# An antibody Fv against a DUF4242 domain-containing protein

The target is a DUF4242 domain-containing protein. The antibody sits over a stretch of short helices and connecting loops that presents an aspartate and a lysine among small and nonpolar residues, with a hydrophobic patch alongside.

Target sequence: MPDYVIERDMPGAGQLGPADLKGASQHSCSVIKDLGPDIEWVHSYVTDDKIYCVYRAPDEQLIRDHAERSGFPANRISQVRAMIDPTTAEG

Starting Fv: VH: QVQLVQSGAEVKKPGASVKVSCKASGYTTNLFTIEWVRQAPRQGLEWMGEIWEKFGFTRLNQKFKDRVTMTRDTSTSTVYMELSSLRSEDTAVYYCAREVGPDVEIYWGQGTLVTVSS VL: DIVMTQTPLSLSVTPGQPASISCRSSQSLVDKHGGTFFYWYLHKPGQPPQLLIYEVSNRASGVPDRFSGSGSGTDFTLKISRVEAEDVGVYYCMQVTHFPPTFGGGTKVEIK

Co-folded model of the target and the binder:
């Protein structure tokens, strides 16, 4: 099942407190439960003005459906072609 | 500089509704939630629900979900809490609150006394 | 809903003496990432609640160092090393780990 990176433009995201982040996460999980077992939220990175989310889904449409239901923006959705880390450099 | 200002005290009869406003000022983003907490005279603090001002979605305490509605007007940075089918037990001070992080600060409205009496 | 049980229900304290308030939750407040969303508030009549401690042990901005929080899992404590007249009010614990957020029943602190 392919992975996707979703860029969400959220000015001020870096000022979200821990309770707001927990609440947003609980809301996202509720939407995912309603959409069914074929979409999985892996994790997200919260930066000053943008949230980068990593999802697994069979196609991009299910990612857009999640964004529509949750109300969170999905400004760019990119299919992951490869994942690399320091171990990729090892022979 | 961050400030939450609530609408004034209200007196209502049982069965009526009340709508309390909470206007935010002193910051440049509406990304955060506004939460609502109340305190009745003989009871402690009670969490009622929250609304994301920017996105408009809400999470409501199930105790109130059939009687409470939360809305917002992003153009005025104002959120509203409406409680319907009022009972004498709903007599309380109603507070709005906002968290700011990552080092946690909580900003509170001044409170709105709602009195339900026949 | 998570039940938060505070003890004692009230305290009468001589000025300058220590005070201790306990809060027990009906379930662990540690989430899957190790975060503990547990808070202490002071509520004085005629004022909004005031955050004292967030995430178990962190003092909020402007809170004197005579206030300290500790605990883990289900058992939490607020200590006031030397109670002063301005500390009078009702103290509440609160959890946000589990939805919905819930408060303890409160502990009234008075000066003798």

Every structure and effect described here is computed rather than measured. Numbering is sequential along each chain, without an antibody scheme. Binder residues are marked heavy or light, and all others belong to the target. Each variant is built on the best design so far, the incumbent, and compared with it.

## Aromatics and glycines across the paratope

Light F37M replaces a CDR-L1 ring that lies against target P18 and K22. The substitution is predicted to be neutral for binding, and the starting design remains the incumbent. Methionine keeps both contacts and also reaches A19, so a flexible nonpolar chain seems able to cover this surface about as well as a ring.

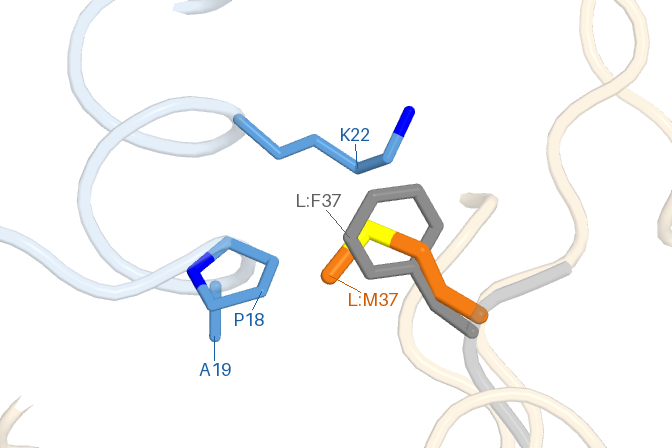
Light F37M beside target P18, A19 and K22, with the old side chain gray, the new one orange and target residues blue. Here and below, any dashes link polar atoms that lie close in one sampled model; some don't hold up in repeat predictions, and the text doesn't count them.

Heavy F57L changes a CDR-H2 phenylalanine that rests on two target rings, H27 and F72. With leucine there, binding is expected to be greatly reduced, so the phenylalanine stays. The variant cannot be placed reliably on the target, which leaves no new contacts to read. Plausibly a shorter, branched side chain cannot replace a flat face between aromatic partners.

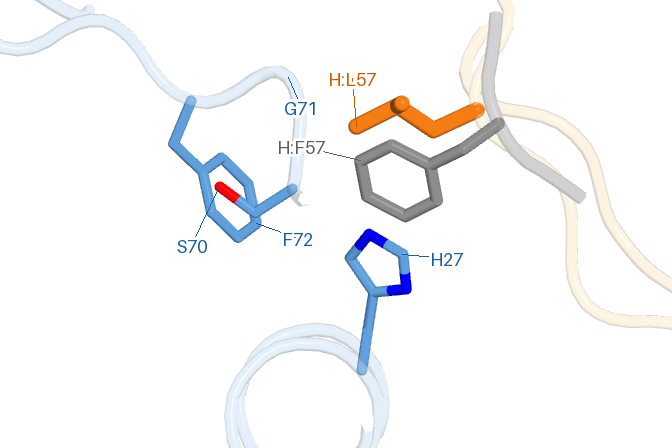
Heavy F57L laid onto the incumbent's pose, near target H27, S70, G71 and F72.

Light G34L + F38L alters two CDR-L1 positions, neither in consistent contact with the target. In the model the complex is stabilized, and this variant becomes the incumbent. Light L34 now meets target L21, while light L38 makes no lasting contact. Heavy W52 also settles against D20, and the light T97 backbone gains a hydrogen bond to K22. The new leucine pair is the likeliest explanation, though the two substitutions are not tested apart.

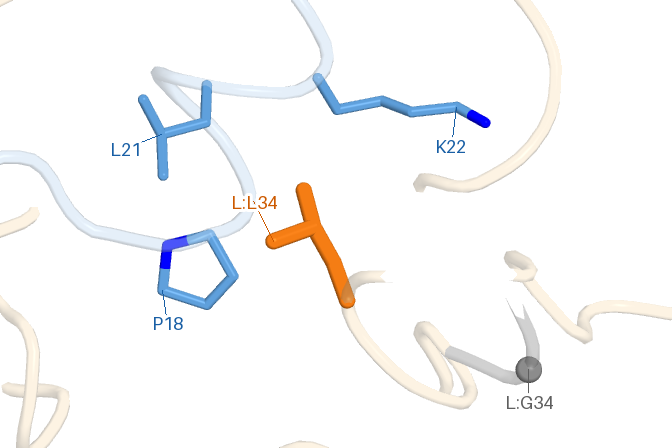
Light G34L near target P18, L21 and K22, with the old binder laid onto the new pose.

Heavy F32N + G101Y replaces a CDR-H1 ring that only grazes target L16 and D20, and a CDR-H3 glycine that bonds to Q15 backbone to backbone. Swap these in and the Fv ends up a weaker binder by prediction, so neither is kept. Heavy N32 hydrogen-bonds to D20 and heavy Y101 lies over G17 and P18, but the Q15 bond goes, as does the packing of heavy T33 on D20 and heavy E99 on G17. The tyrosine may be too bulky for a place where the two backbones approach closely.

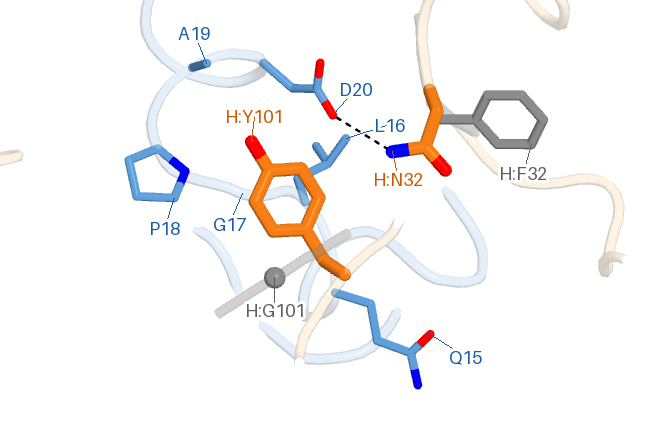
Heavy F32N + G101Y along the target segment from Q15 to D20.

## CDR-H2 and the hydrophobic patch

Heavy W52F shrinks an indole that covers target L16, D20 and A24. Predicted affinity stays about the same, and the incumbent keeps its tryptophan. The smaller ring holds no persistent target contact here, so the contacts do not explain why the change costs so little.

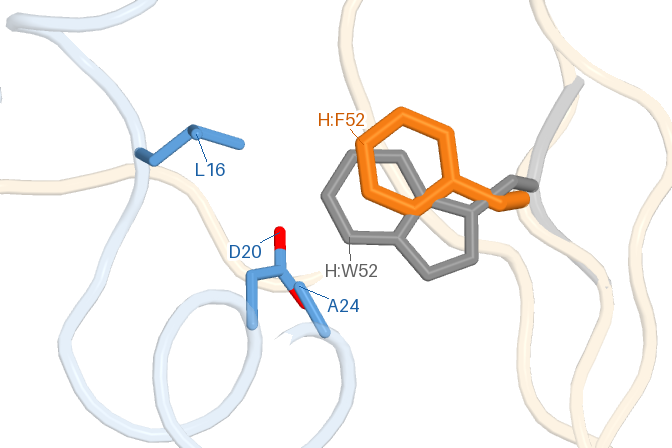
Heavy W52F with target L16, D20 and A24.

Heavy F55D + F57V removes two rings, the first spread over target M10, G71, F72 and P73, the second against H27 and F72. With both substitutions installed, the Fv is expected to prove a far inferior binder, and they are dropped. Heavy D55 retains only G71 and heavy V57 only H27. The heavy W52 contact with D20 and the light T97 bond to K22 disappear too. Uncovering F72 while bringing a carboxylate to a nonpolar patch is probably costly, although losing heavy F57 could be damaging enough by itself.

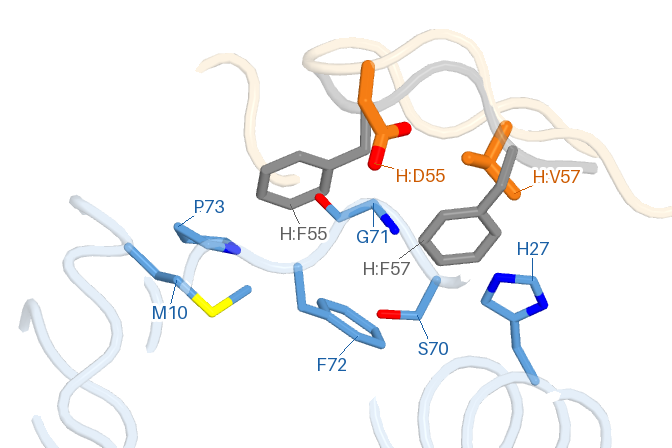
Heavy F55D + F57V facing target M10, H27 and S70 through P73.

Heavy F32Y + F55V adds a hydroxyl to the ring that skims target L16 and D20, and again removes the ring over M10 and G71 through P73. The pair is computed to be neutral for binding and is not carried forward. Heavy Y32 has no stable partner, and heavy V55 reaches only G71. Unless the substitutions offset each other, heavy F55 is much more dispensable than heavy F57, despite its broader footprint.

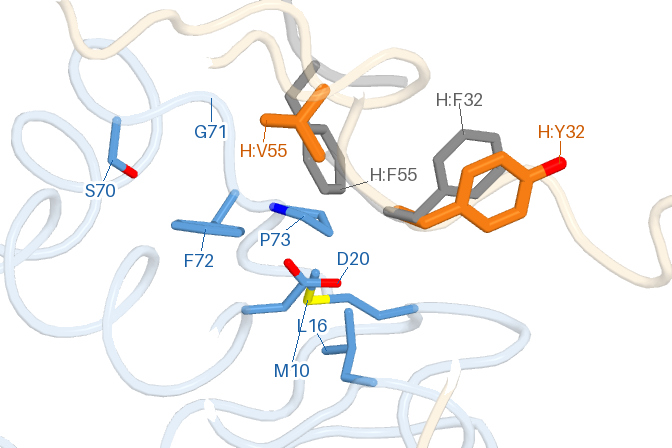
Heavy F32Y + F55V with target M10, L16, D20 and S70 through P73.

## Along the helix from P18 to H27

Heavy E99F + V104D changes the CDR-H3 residues at the start of this target helix. Heavy E99 lies against G17 and A19 and hydrogen-bonds to the backbone of A19 and D20, while heavy V104 touches P18. With the pair applied, modelled binding is sharply reduced, and the incumbent stands. Neither new side chain engages the target, and the heavy G101 bond to Q15 is lost. A new salt bridge from heavy R98 to D20 does not make up the difference. The glutamate probably caps the helix, whose first turn exposes backbone NH groups, and that would justify an acid so close to D20.

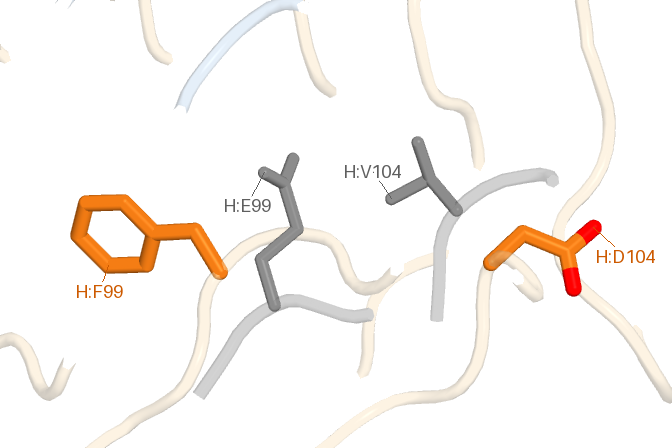
Heavy E99F + V104D, with the old binder laid onto the new pose and no target residue near enough to draw.

Heavy R59Y + light V96T replaces an arginine that runs along target G23 and Q26, hydrogen-bonding to the latter, and a valine seated on A19. When this pair is modelled, the complex is strongly destabilized, so both original residues stay. Heavy Y59 shifts to H27 and bonds to its backbone, while light T96 merely brushes K22. Heavy E99 also loses its bond to the D20 backbone, which suggests that the whole helix is less well seated.

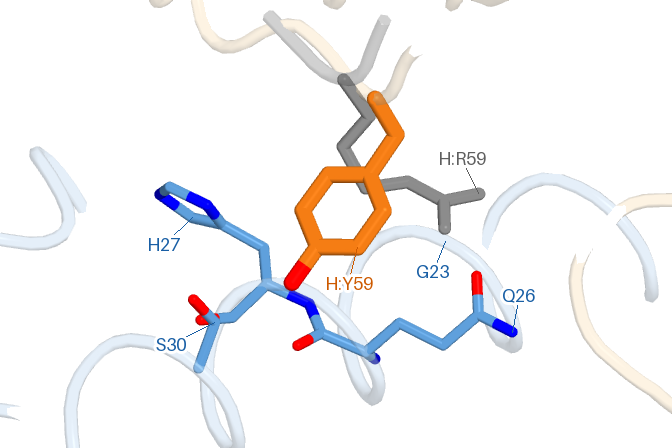
Heavy R59Y near target G23, Q26, H27 and S30.

Heavy W52Y + G101T changes both the indole over target L16, D20 and A24 and the glycine bonded to Q15. Put these in and the prediction is a much weaker binder, leaving the incumbent in place. Heavy T101 still bonds to the Q15 backbone, but heavy Y52 finds no regular contact. CDR-H1 contacts are rearranged as well, with heavy L31 leaving A13 and L16 and heavy F32 meeting G12. Either the hydroxyl or the branched threonine could be disturbing the fit.

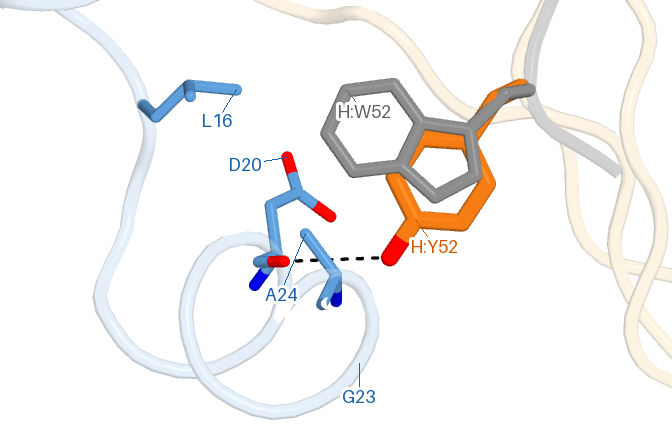
Heavy W52Y with target L16, D20, G23 and A24.

Heavy E99Y + light F37K replaces the glutamate bonded to the backbone of target A19 and D20, along with the ring on P18 and K22. Predicted affinity goes down steeply, and the variant is set aside. No dependable pose emerges, so the reasoning is chemical only: tyrosine cannot cap a helix as a carboxylate does, and the new lysine would bring positive charge toward K22.

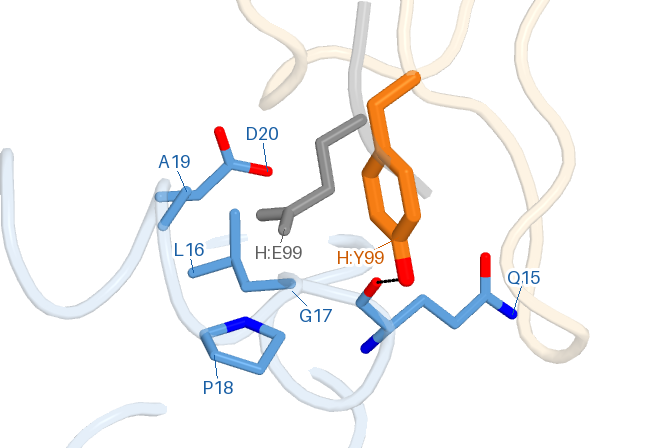
Heavy E99Y beside the target segment from Q15 to D20.

Heavy R59Y + light D31Q changes the arginine on target G23 and Q26 together with the aspartate that forms a salt bridge to K22. With these installed, the Fv is predicted to be a markedly inferior binder, and neither is retained. Heavy Y59 touches G23 and hydrogen-bonds to H27, and light Q31 offers K22 a hydrogen bond in place of the ion pair. Heavy E99 again loses its D20 backbone bond. That loss in both heavy R59Y variants casts suspicion on the tyrosine, though neither isolates it.

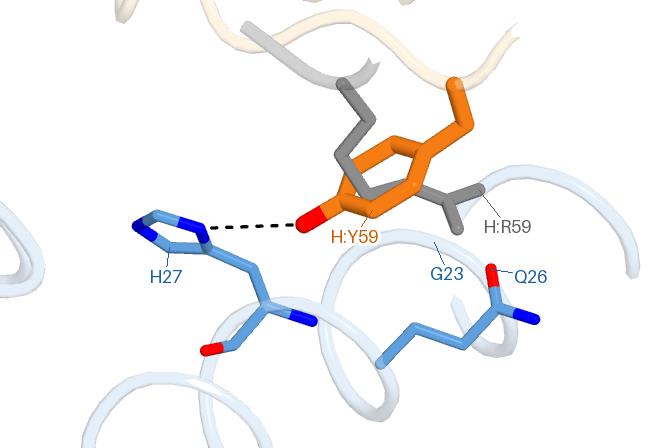
Heavy R59Y with target G23, Q26 and H27.

## The heavy-chain surface around D20 and G23

Heavy W52L puts an aliphatic side chain in place of the indole on target L16, D20 and A24. It is predicted to be highly unfavorable for binding and is discarded. The leucine makes no sustained contact, and although the heavy T33 backbone gains a bond to D20, heavy E99 loses its bond to that residue's backbone. Since phenylalanine is tolerated here, a flat nonpolar ring may help hold the neighboring loops in position.

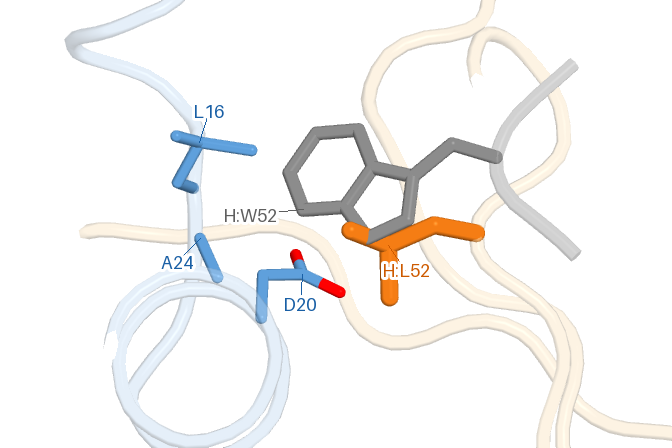
Heavy W52L facing target L16, D20 and A24.

Heavy T33A trims a CDR-H1 threonine that both presses on target D20 and hydrogen-bonds to it. With alanine there, computed binding is enhanced, and this variant becomes the incumbent. Heavy A33 hardly reaches D20, which now lies near heavy E35 instead of heavy E50, exchanging one acidic neighbor for another. The contacts do not account for the gain. Perhaps the threonine crowds the aspartate at a cost greater than its hydrogen bond repays.

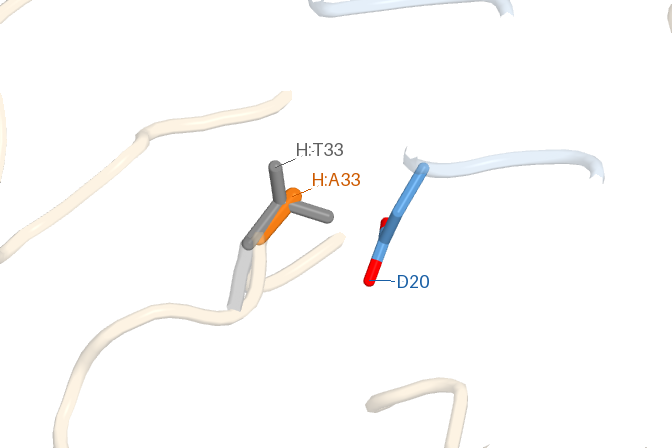
Heavy T33A next to target D20.

Heavy E50A + R59S shortens a glutamate in glancing contact with target G23 and the arginine that engages G23 and Q26. The modelled complex is destabilized, so the incumbent is unchanged. Neither small side chain holds on to the target. Heavy W52 loses A24 and light T97 loses its backbone bond to Q26, although heavy F57 and light F99, respectively, move against those residues. Any relief from removing an acid is probably outweighed by the missing arginine.

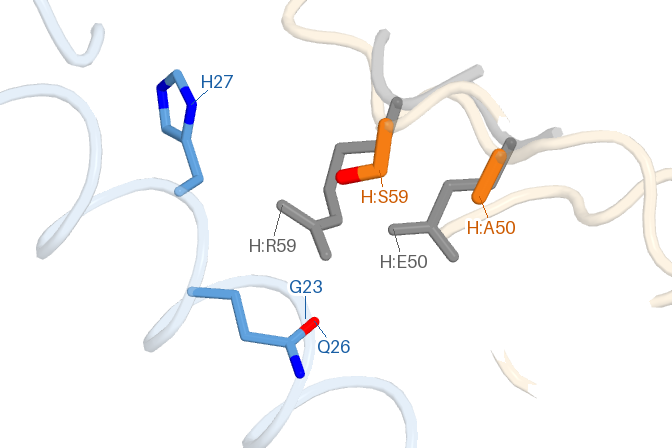
Heavy E50A + R59S near target G23, Q26 and H27.

Heavy F32G + W52F removes a ring that, in this incumbent, rests on target Q15 and L16, and reduces the indole now lying over D20, G23 and A24. Swap in both and the Fv ends up a stronger predicted binder, taking over as incumbent. Heavy F52 keeps the indole's partners, and heavy G32 only skims L16 and D20. The heavy A33 backbone gains a hydrogen bond to D20, which again sits near heavy E50 rather than heavy E35. Less bulk may let the CDR-H1 backbone approach the aspartate. The neutral result for heavy W52F alone points toward the glycine or the combination, but it comes from a background without heavy T33A.

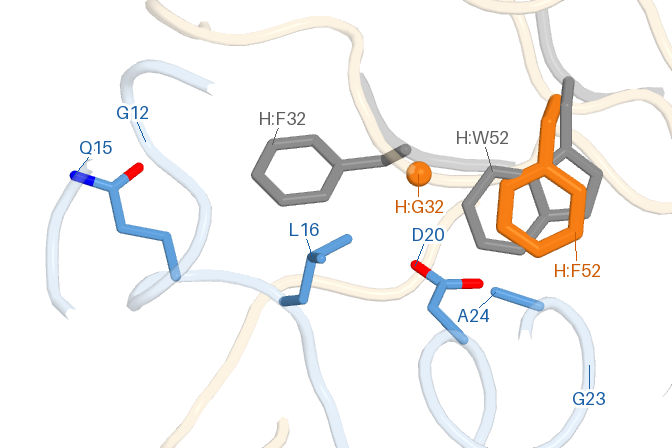
Heavy F32G + W52F with target G12, Q15, L16, D20, G23 and A24.

## The whole interface

The best design overall carries light G34L + F38L and heavy F32G + T33A + W52F. It is predicted to bind far better than the start, and its interface is modelled with confidence.

Final Fv: VH: QVQLVQSGAEVKKPGASVKVSCKASGYTTNLGAIEWVRQAPRQGLEWMGEIFEKFGFTRLNQKFKDRVTMTRDTSTSTVYMELSSLRSEDTAVYYCAREVGPDVEIYWGQGTLVTVSS VL: DIVMTQTPLSLSVTPGQPASISCRSSQSLVDKHLGTFLYWYLHKPGQPPQLLIYEVSNRASGVPDRFSGSGSGTDFTLKISRVEAEDVGVYYCMQVTHFPPTFGGGTKVEIK

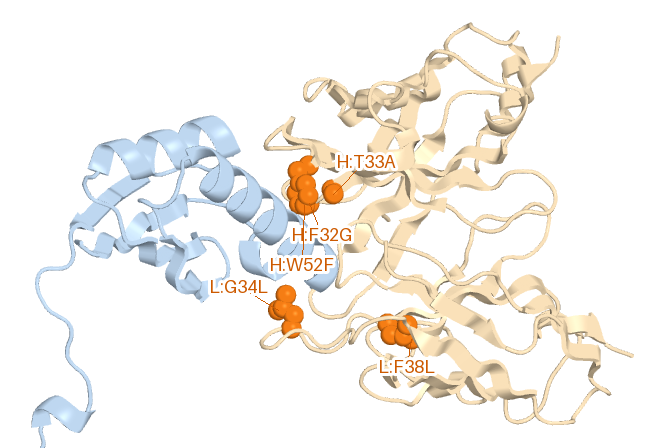
The final complex, with the target pale blue, the binder pale orange and side chains that differ from the start shown as orange spheres.

The predictions favor a binder that holds the target helix from P18 to H27 along its length. Heavy E99 caps the first turn, light D31 pairs with K22, heavy R59 and the light T97 backbone bond to Q26, and heavy G101 meets the backbone of nearby Q15. The case for keeping the glutamate, aspartate, arginine and glycine rests on paired substitutions, so their individual weights are uncertain. Beside D20, small residues at heavy 32 and 33 are favored, with the backbone supplying the hydrogen bond.

Around these polar contacts, the predictions favor nonpolar rings at heavy 57, against H27 and F72, and at heavy 52, where phenylalanine or tryptophan serves. Aliphatic side chains complete the surface: heavy L31 on M10 and L16, heavy V104 on P18, light V96 on A19, and light L34, introduced with light L38, on P18 and L21. Light 37 accepts methionine, and heavy 55 appears to accept valine.

The clearest thing to avoid is leucine at heavy 52 or 57. The predictions also disfavor variants with an aromatic at heavy 59 or 99, a larger residue at heavy 101, or a charge at the nonpolar contacts made by heavy 55, heavy 104 and light 37.